# Tuning a minibinder against Alkaline shock protein 23

A methionine on one helix of the bacterial Alkaline shock protein 23 gathers a cluster of the starting binder's hydrophobic side chains around it. Elsewhere, the site offers small nonpolar residues, a lysine and two neighbouring glutamates.

Target sequence: MAKENLGNVKIEHEVLAAIAAAAAGKVSGVSRIIPGFVGGLAELFGRSAPQHSVKVTVREECLFFELAVEVLYGKDVPQLAWEVQKAVKEAVEAMTGMRVAKVDVEVRGLKVVPEKA

Starting minibinder, 68 residues: SARVIRKGRQLLALLAAVDSPAFARLLFEIIQDMANDELERMDPSDVEGRRQLEEIKRRSRRLYARFQ

The two are predicted to dock like this:
């Protein structure tokens, strides 16, 4: 059962990607996860939005994540990137028991927050 | 929709096991967003798929309520 032994549950890459995307999106200053990965048959959650692109790779029982984020203008980008890495690693490890070896974060855009267009 | 339902069940299992209110909220929000998005997209006549997604949503609310 996933409660007692999360490391034994086969968790699909799409679920891991969803957790990572959600964790990254909770970091103050991240406006969204940029849907930039197009892996052919990308395993997407249902969308009114473009593909969510968090790439997940498993090597030697460790997880590797790659994602791109859009951040709010004026944020300390290196600090924000580190916070995203930490948030993803902590969430995935705590929820799944799987080790996260690396989280690659690309800051690919800046957003000026429009109050009301 | 069978893929979304399968993913929802995995997320429910994770939510049932988590002890952190913050991580529980995260999982709960993922489940709700994923299920609502699929319910909006799917064929209205897929009664069984809709029933299973609503069940997933209801169970996620129950599990998350532990942290209220």
């Amino acid at each position: 059962m996933a409660k007692e032994n999360l490391g034994n549950v086969k968790i699909e890459h799409e679920v891991l990607a969803a957790i990572a995307a959600a964790a990254a999106g909770k970091v103050s200053g991240v406006s969204r996860i940029i849907p930039g990965f197009v892996g052919g048959l990308a395993e997407l959650f249902g969308r009114s939005a473009p593909q969510h692109s968090v790439k997940v790779t498993v090597r030697e029982e460790c997880l590797f994540f790659e994602l791109a984020v859009e951040v709010l203008y004026g944020k300390d980008v290196p600090q924000l990137a580190w916070e995203v890495q930490k948030a993803v690693k902590e969430a995935v490890e705590a929820m799944t028991g799987m080790r996260v070896a690396k989280v690659d974060v690309e800051v690919r855009g800046l957003k000026v927050v429009p109050e009301k267009a | 929709s069978a893929r979304v339902i399968r993913k929802g069940r995995q997320l429910l299992a994770l939510l049932a096991a988590v002890d952190s209110p913050a991580f529980a909220r995260l999982l709960f929000e993922i489940i709700q967003d994923m299920a609502n998005d699929e319910l909006e997209r799917m064929d209205p006549s897929d009664v069984e798929g809709r029933r299973q997604l609503e069940e997933i949503k209801r169970r996620s609310r129950r599990l998350y309520a532990r942290f209220q």

All structures and outcomes here are computed, and none comes from an experiment.

At the start, the binder's first helix sets Arg3 and Lys7 against target Glu14, and Arg6 against Glu12. Its second helix lays Phe23, Leu26, Leu27 and Ile30 over a patch that includes target Ile19, Ala22 and Met95. Each variant is compared with the parent, meaning the best design so far.

## Leu11Glu

What Leu11Glu does, basically, is reduce predicted binding sharply. Leu11, in the first helix, packs against target Val15, whereas the variant cannot be placed on the target with confidence. A carboxylate beside a nonpolar residue and near the target's glutamates is probably costly in these surroundings.

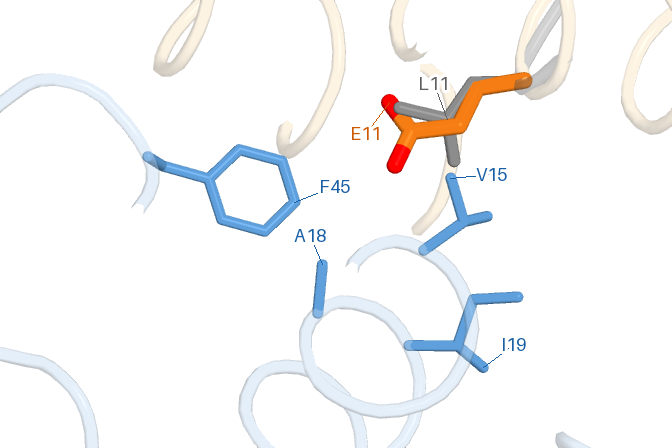
Leu11Glu laid onto the parent's pose near target Val15, Ala18 and Ile19, with the old side chain gray, the new one orange and target residues blue. Here and below, any dashes link polar atoms that lie close in one sampled model; the text follows the consensus of the predictions, so the two can differ.

## Leu14Met + Ala16Val

The Leu14Met + Ala16Val variant is a weaker predicted binder than the parent. Binder Leu14 rests on target Ile11, and methionine extends that contact to Val15 and Ile19. Position 16 makes no lasting contact either way. The contacts don't explain the loss, though valine's poor helix propensity could contribute.

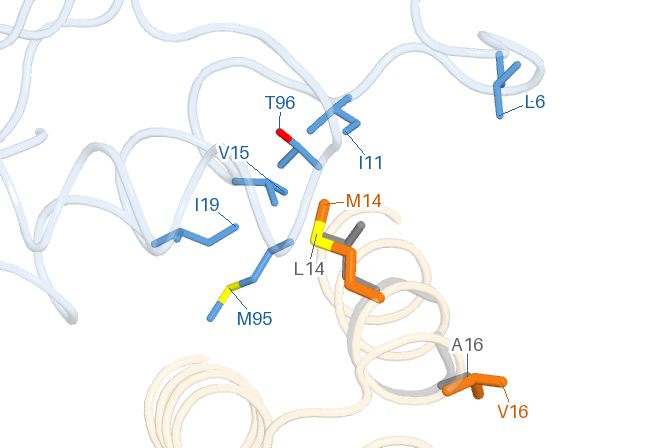
Leu14Met + Ala16Val with target Ile11, Val15 and Ile19.

## Val4Ala + Arg6Leu

When Val4Ala + Arg6Leu is introduced, predicted binding declines. Arg6's salt bridge to target Glu12 gives way to a glancing leucine contact, and binder Gln10 stops packing on Val15. Position 4 stays clear of the target, so the lost charge pair is the likelier cause, although it isn't isolated.

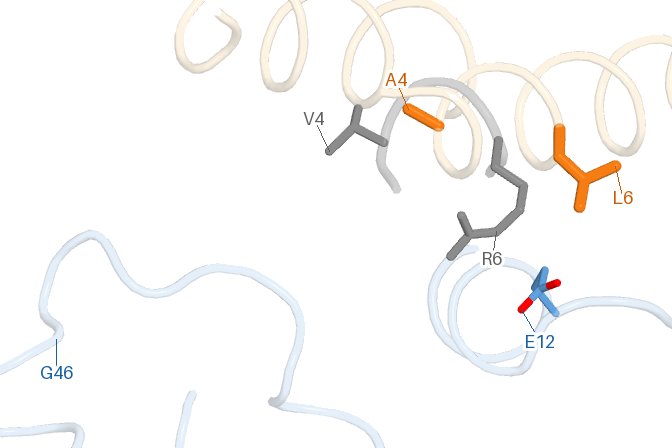
Val4Ala + Arg6Leu with target Glu12 and Gly46.

## Arg6Glu + Gln10Asn

The modelled interface after Arg6Glu + Gln10Asn is plausibly far less stable, and no reliable pose emerges. In the parent, Arg6 pairs with target Glu12, while Gln10 hydrogen-bonds to that residue's backbone and packs on it and Val15. Reversing one charge and shortening the amide could each do harm.

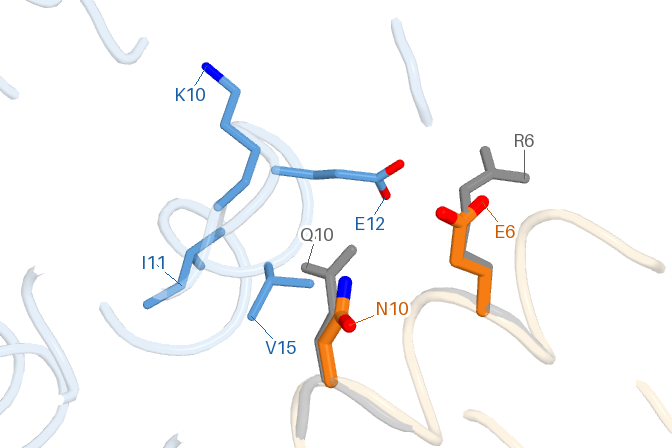
Arg6Glu + Gln10Asn overlaid on the parent's pose beside target Lys10, Ile11, Glu12 and Val15.

## Glu29Lys + Arg41Asn

The binder with Glu29Lys + Arg41Asn is a weaker predicted hit than the parent. In the second helix, Glu29 forms a salt bridge with target Lys26, and Arg41 lies against the like-charged Arg47. Neither replacement keeps a steady contact. Putting lysine near lysine may outweigh any relief from separating the arginines.

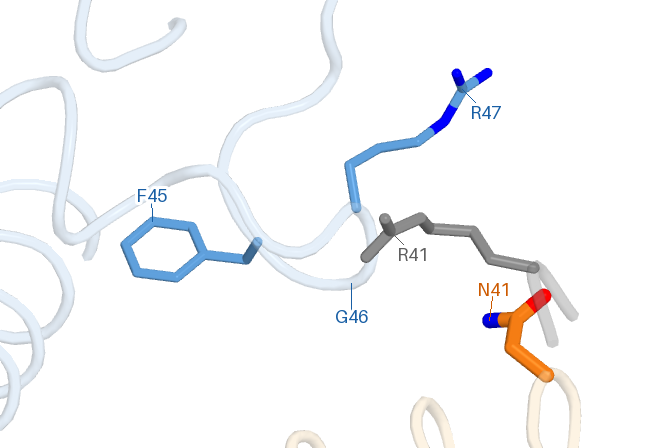
Arg41Asn with target Phe45, Gly46 and Arg47.

## Leu11Asp + Asp37Tyr

The binder with Leu11Asp + Asp37Tyr is expected to bind much less avidly than the parent. Leu11 covers target Val15, and Asp37 packs on Gly46 and Arg47, hydrogen-bonding to the latter's backbone. The variant has no trustworthy pose. Asp11 may share Glu11's difficulty in this parent, but the bulky tyrosine could also be responsible.

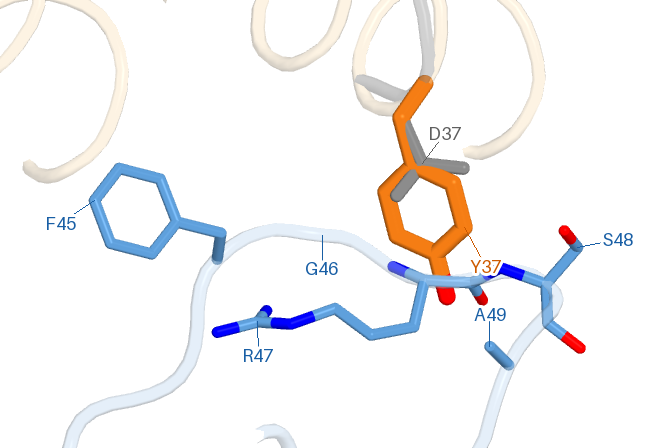
Asp37Tyr superimposed on the parent's pose near target Phe45, Gly46 and Arg47.

## Phe23Asp

What Phe23Asp does is boost predicted binding, and this variant becomes the parent. Phe23 spreads across target Glu90, Ala91, Ala94 and Met95, whereas aspartate touches only Met95. Binder Val18 now reaches Met95 too, and the close approach of binder Arg41 to target Arg47 disappears. Removing the ring may let the binder settle more comfortably. Aspartate also suits the beginning of a helix, where this residue sits.

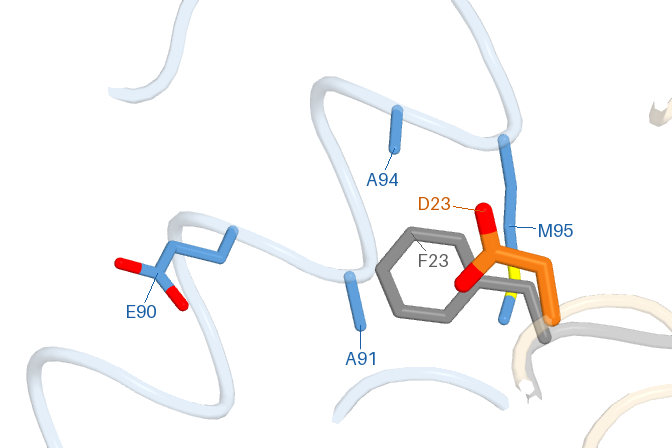
Phe23Asp with target Glu90, Ala91, Ala94 and Met95.

## Arg3Lys + Gln10Ile

The Arg3Lys + Gln10Ile variant is predicted to be a far weaker binder, with no dependable placement. Arg3 pairs with target Glu14, and in this parent Gln10 hydrogen-bonds to the backbone of both Lys10 and Glu12. Lysine keeps the charge, but isoleucine's side chain cannot make hydrogen bonds. That makes Gln10Ile the stronger suspect, without clearing its partner.

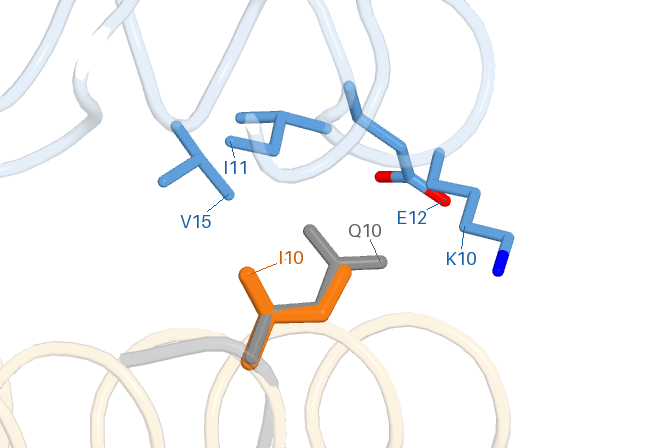
Gln10Ile with target Lys10, Ile11, Glu12 and Val15.

## Leu11Glu on the Phe23Asp parent

When Leu11Glu is introduced into this parent, predicted binding falls steeply. Leucine again packs on target Val15, and the glutamate variant again has no convincing pose. Phe23Asp apparently does nothing to accommodate a charge here.

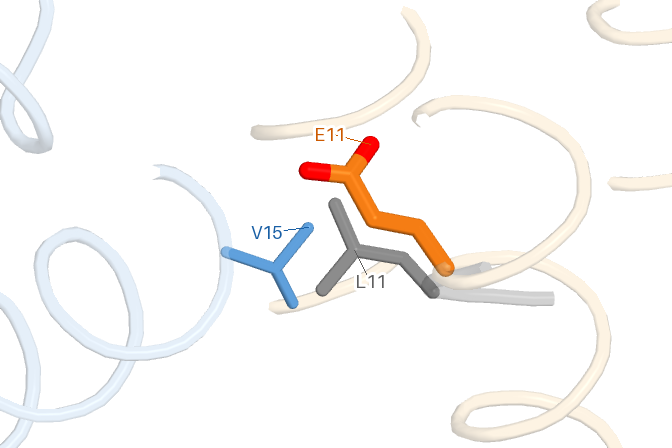
Leu11Glu beside target Val15.

## Glu29Asp + Asp37Gln

The modelled interface after Glu29Asp + Asp37Gln is plausibly as stable as before, so the parent stays. The shorter Asp29 loses the salt bridge to target Lys26. Asp37 already lacks steady contacts in this parent, and glutamine only brushes Pro50. The bridge seems dispensable here, perhaps because a negative charge remains nearby.

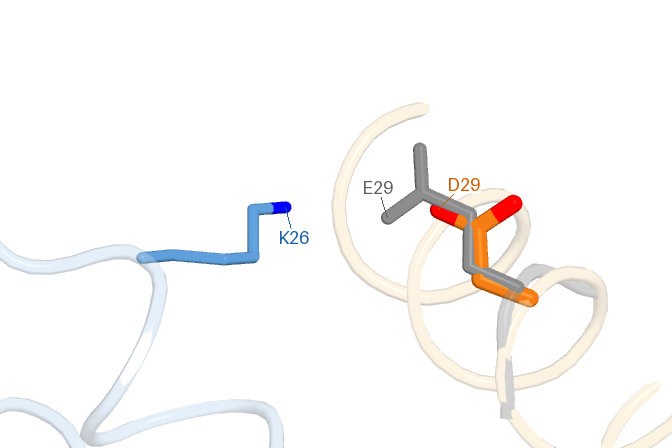
Glu29Asp beside target Lys26.

## Arg25Glu

The binder with Arg25Glu is a comparable predicted hit to the parent and is not kept. Neither side chain at this second-helix position makes steady contact with the target, which probably explains why even a charge reversal passes unnoticed.

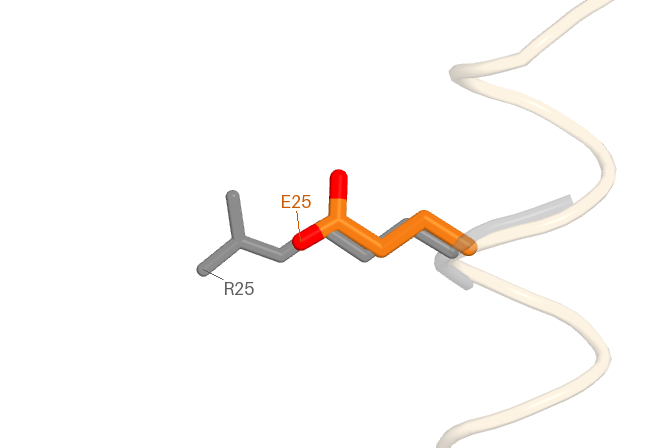
Arg25Glu, with no target residue close enough to draw.

## Glu29Gln

The binder with Glu29Gln is expected to bind less avidly than the parent. Glutamine is about the same size as glutamate but neutral, and the pairing with target Lys26 vanishes. Together with the Lys29 and Asp29 variants, this suggests that negative charge here matters more than a direct salt bridge.

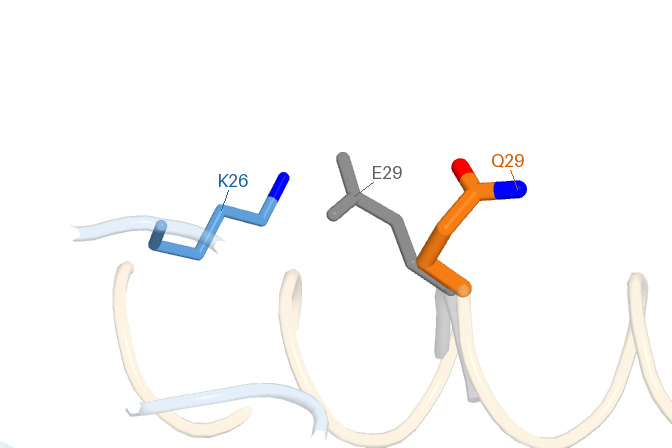
Glu29Gln beside target Lys26.

## Lys7Ala + Gly8Ala

What Lys7Ala + Gly8Ala does is raise predicted binding, and both substitutions carry forward. Lys7 gives up its salt bridge to target Glu14 and its packing on Glu14 and Val15, while Ala7 touches Glu12. Binder Arg3 gains packing on Glu14, and Gln10 on Ile11. Position 8 has no steady contact before or after. A smaller residue at 7 may seat the helix better, and replacing glycine may stiffen it, but the two effects can't be separated.

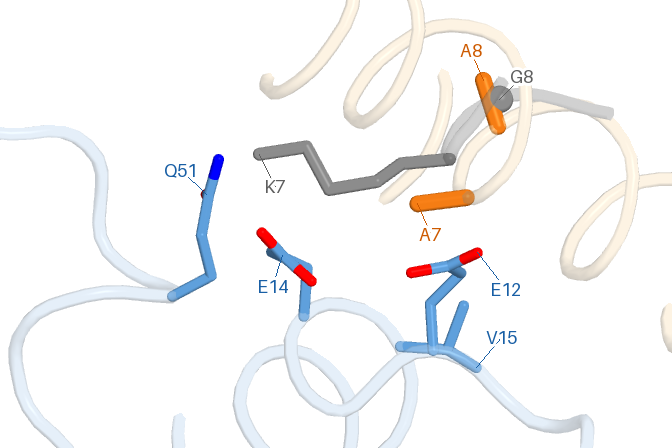
Lys7Ala + Gly8Ala with target Glu12, Glu14, Val15 and Gln51.

## Leu11Met + Asp23Trp

The Leu11Met + Asp23Trp variant is a weaker predicted binder than the parent. Leu11 now packs on target Val15 and Ile19, and methionine keeps only Val15. Tryptophan expands the Met95 contact to Glu90, Ala91 and Ala94, recreating Phe23's footprint. That fits the idea that a ring is unhelpful here, though the lost Ile19 contact could also account for the decline.

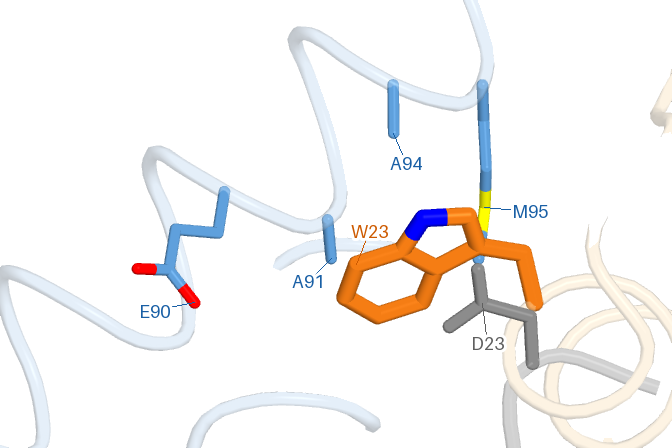
Asp23Trp with target Glu90, Ala91, Ala94 and Met95.

## Leu11Glu + Met34Arg

When Leu11Glu + Met34Arg is introduced, predicted binding improves, making this the new parent. Met34 only grazes target Glu14, Ala18 and Gln51, while arginine forms a salt bridge with Glu14 and hydrogen-bonds to its backbone. Glu11 keeps Val15 but loses Ile19. Binder Ala7 gains contact with Glu14, while Gln10 leaves Val15 and Leu26 leaves Lys26.

Why is a previously damaging glutamate accepted? Arg34 may offset its charge and add an anchor. However, Ala7 and Ala8 are also new since the earlier attempts, and nothing shows that Glu11 itself helps.

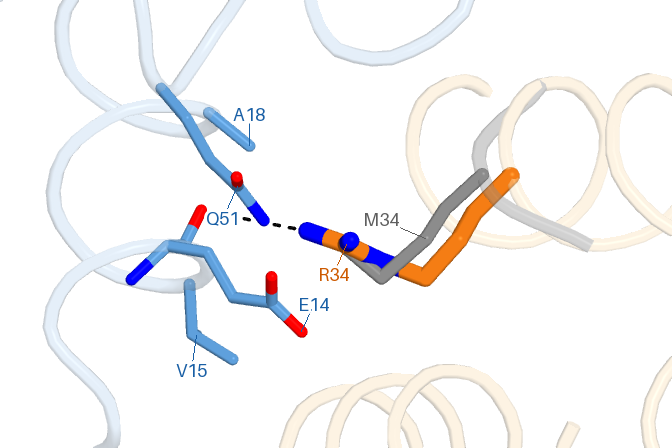
Met34Arg with target Glu14, Val15, Ala18 and Gln51.

## Glu11Ala + Arg41Phe

The modelled interface after Glu11Ala + Arg41Phe is plausibly much less stable, with no credible pose. Glu11 packs on target Val15, while Arg41 has no steady contact in the parent. Alanine may be too short to cover Val15, or an exposed phenylalanine may favor competing arrangements.

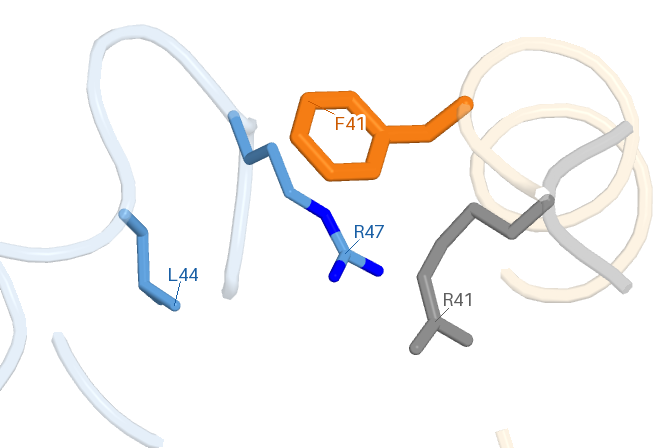
Arg41Phe with target Leu44 and Arg47.

## Ala7Ser + Arg34Met

The binder with Ala7Ser + Arg34Met is a far weaker predicted hit and cannot be placed reliably. Both parent residues engage target Glu14, Ala7 by packing and Arg34 through its salt bridge and backbone hydrogen bond. The result fits the idea that Glu11 needs Arg34, although serine could also unsettle the first helix.

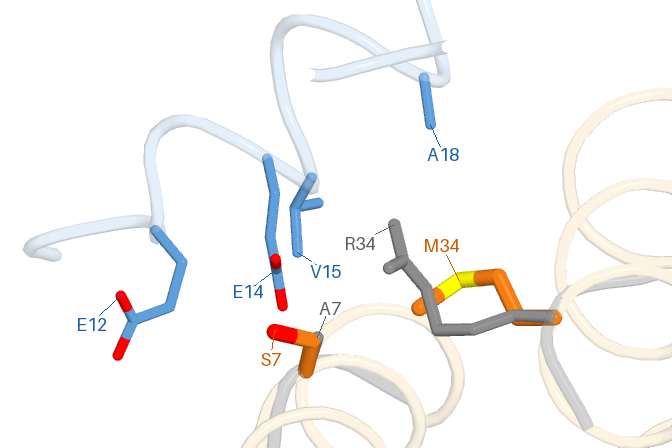
Ala7Ser + Arg34Met laid onto the parent's pose near target Glu12, Glu14, Val15 and Ala18.

## The final design

The best design carries Lys7Ala + Gly8Ala + Leu11Glu + Phe23Asp + Met34Arg. It has a confidently modelled interface and is predicted to bind far better than the start.

Final sequence: SARVIRAARQELALLAAVDSPADARLLFEIIQDRANDELERMDPSDVEGRRQLEEIKRRSRRLYARFQ

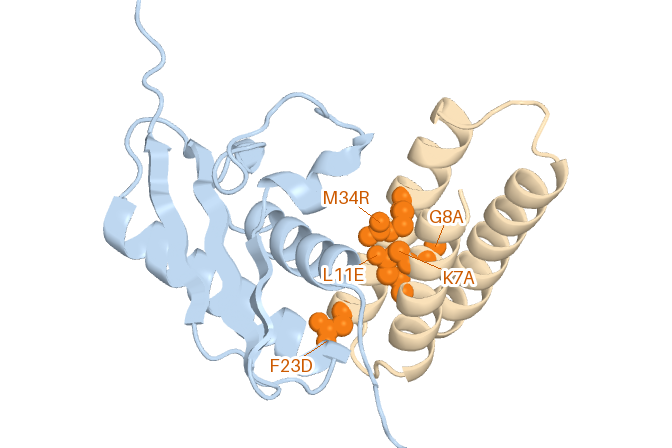
The final complex, with the target pale blue, the binder pale orange and side chains that differ from the start as orange spheres.

## What this target wants from a binder

The predictions favor arginines facing the target's glutamates: binder Arg3 and Arg34 at Glu14, and Arg6 at Glu12. They also favor keeping Gln10, whose amide reaches the backbone of target Lys10 and Glu12, and alanines at 7 and 8. Most of this evidence comes from paired substitutions.

The nonpolar centre of the modelled interface is binder Leu26, Leu27 and Ile30 over target Ala18, Ile19, Ala22, Ala23 and Met95, with Val18 also on Met95. These binder residues are never varied, so their importance is inferred from contacts. At the edges, the predictions favor aspartate over an aromatic ring at binder position 23, and an acid at 29 near target Lys26. Position 11 appears to need enough length to cover Val15, and glutamate is accepted there only alongside Arg34, Ala7 and Ala8.

The predictions argue against removing the charge at 6 or 29, replacing Gln10, or placing an acid at 11 without that support. They also warn against adding contacts for their own sake, since the variants with broader packing at 14 or 23 both fare worse.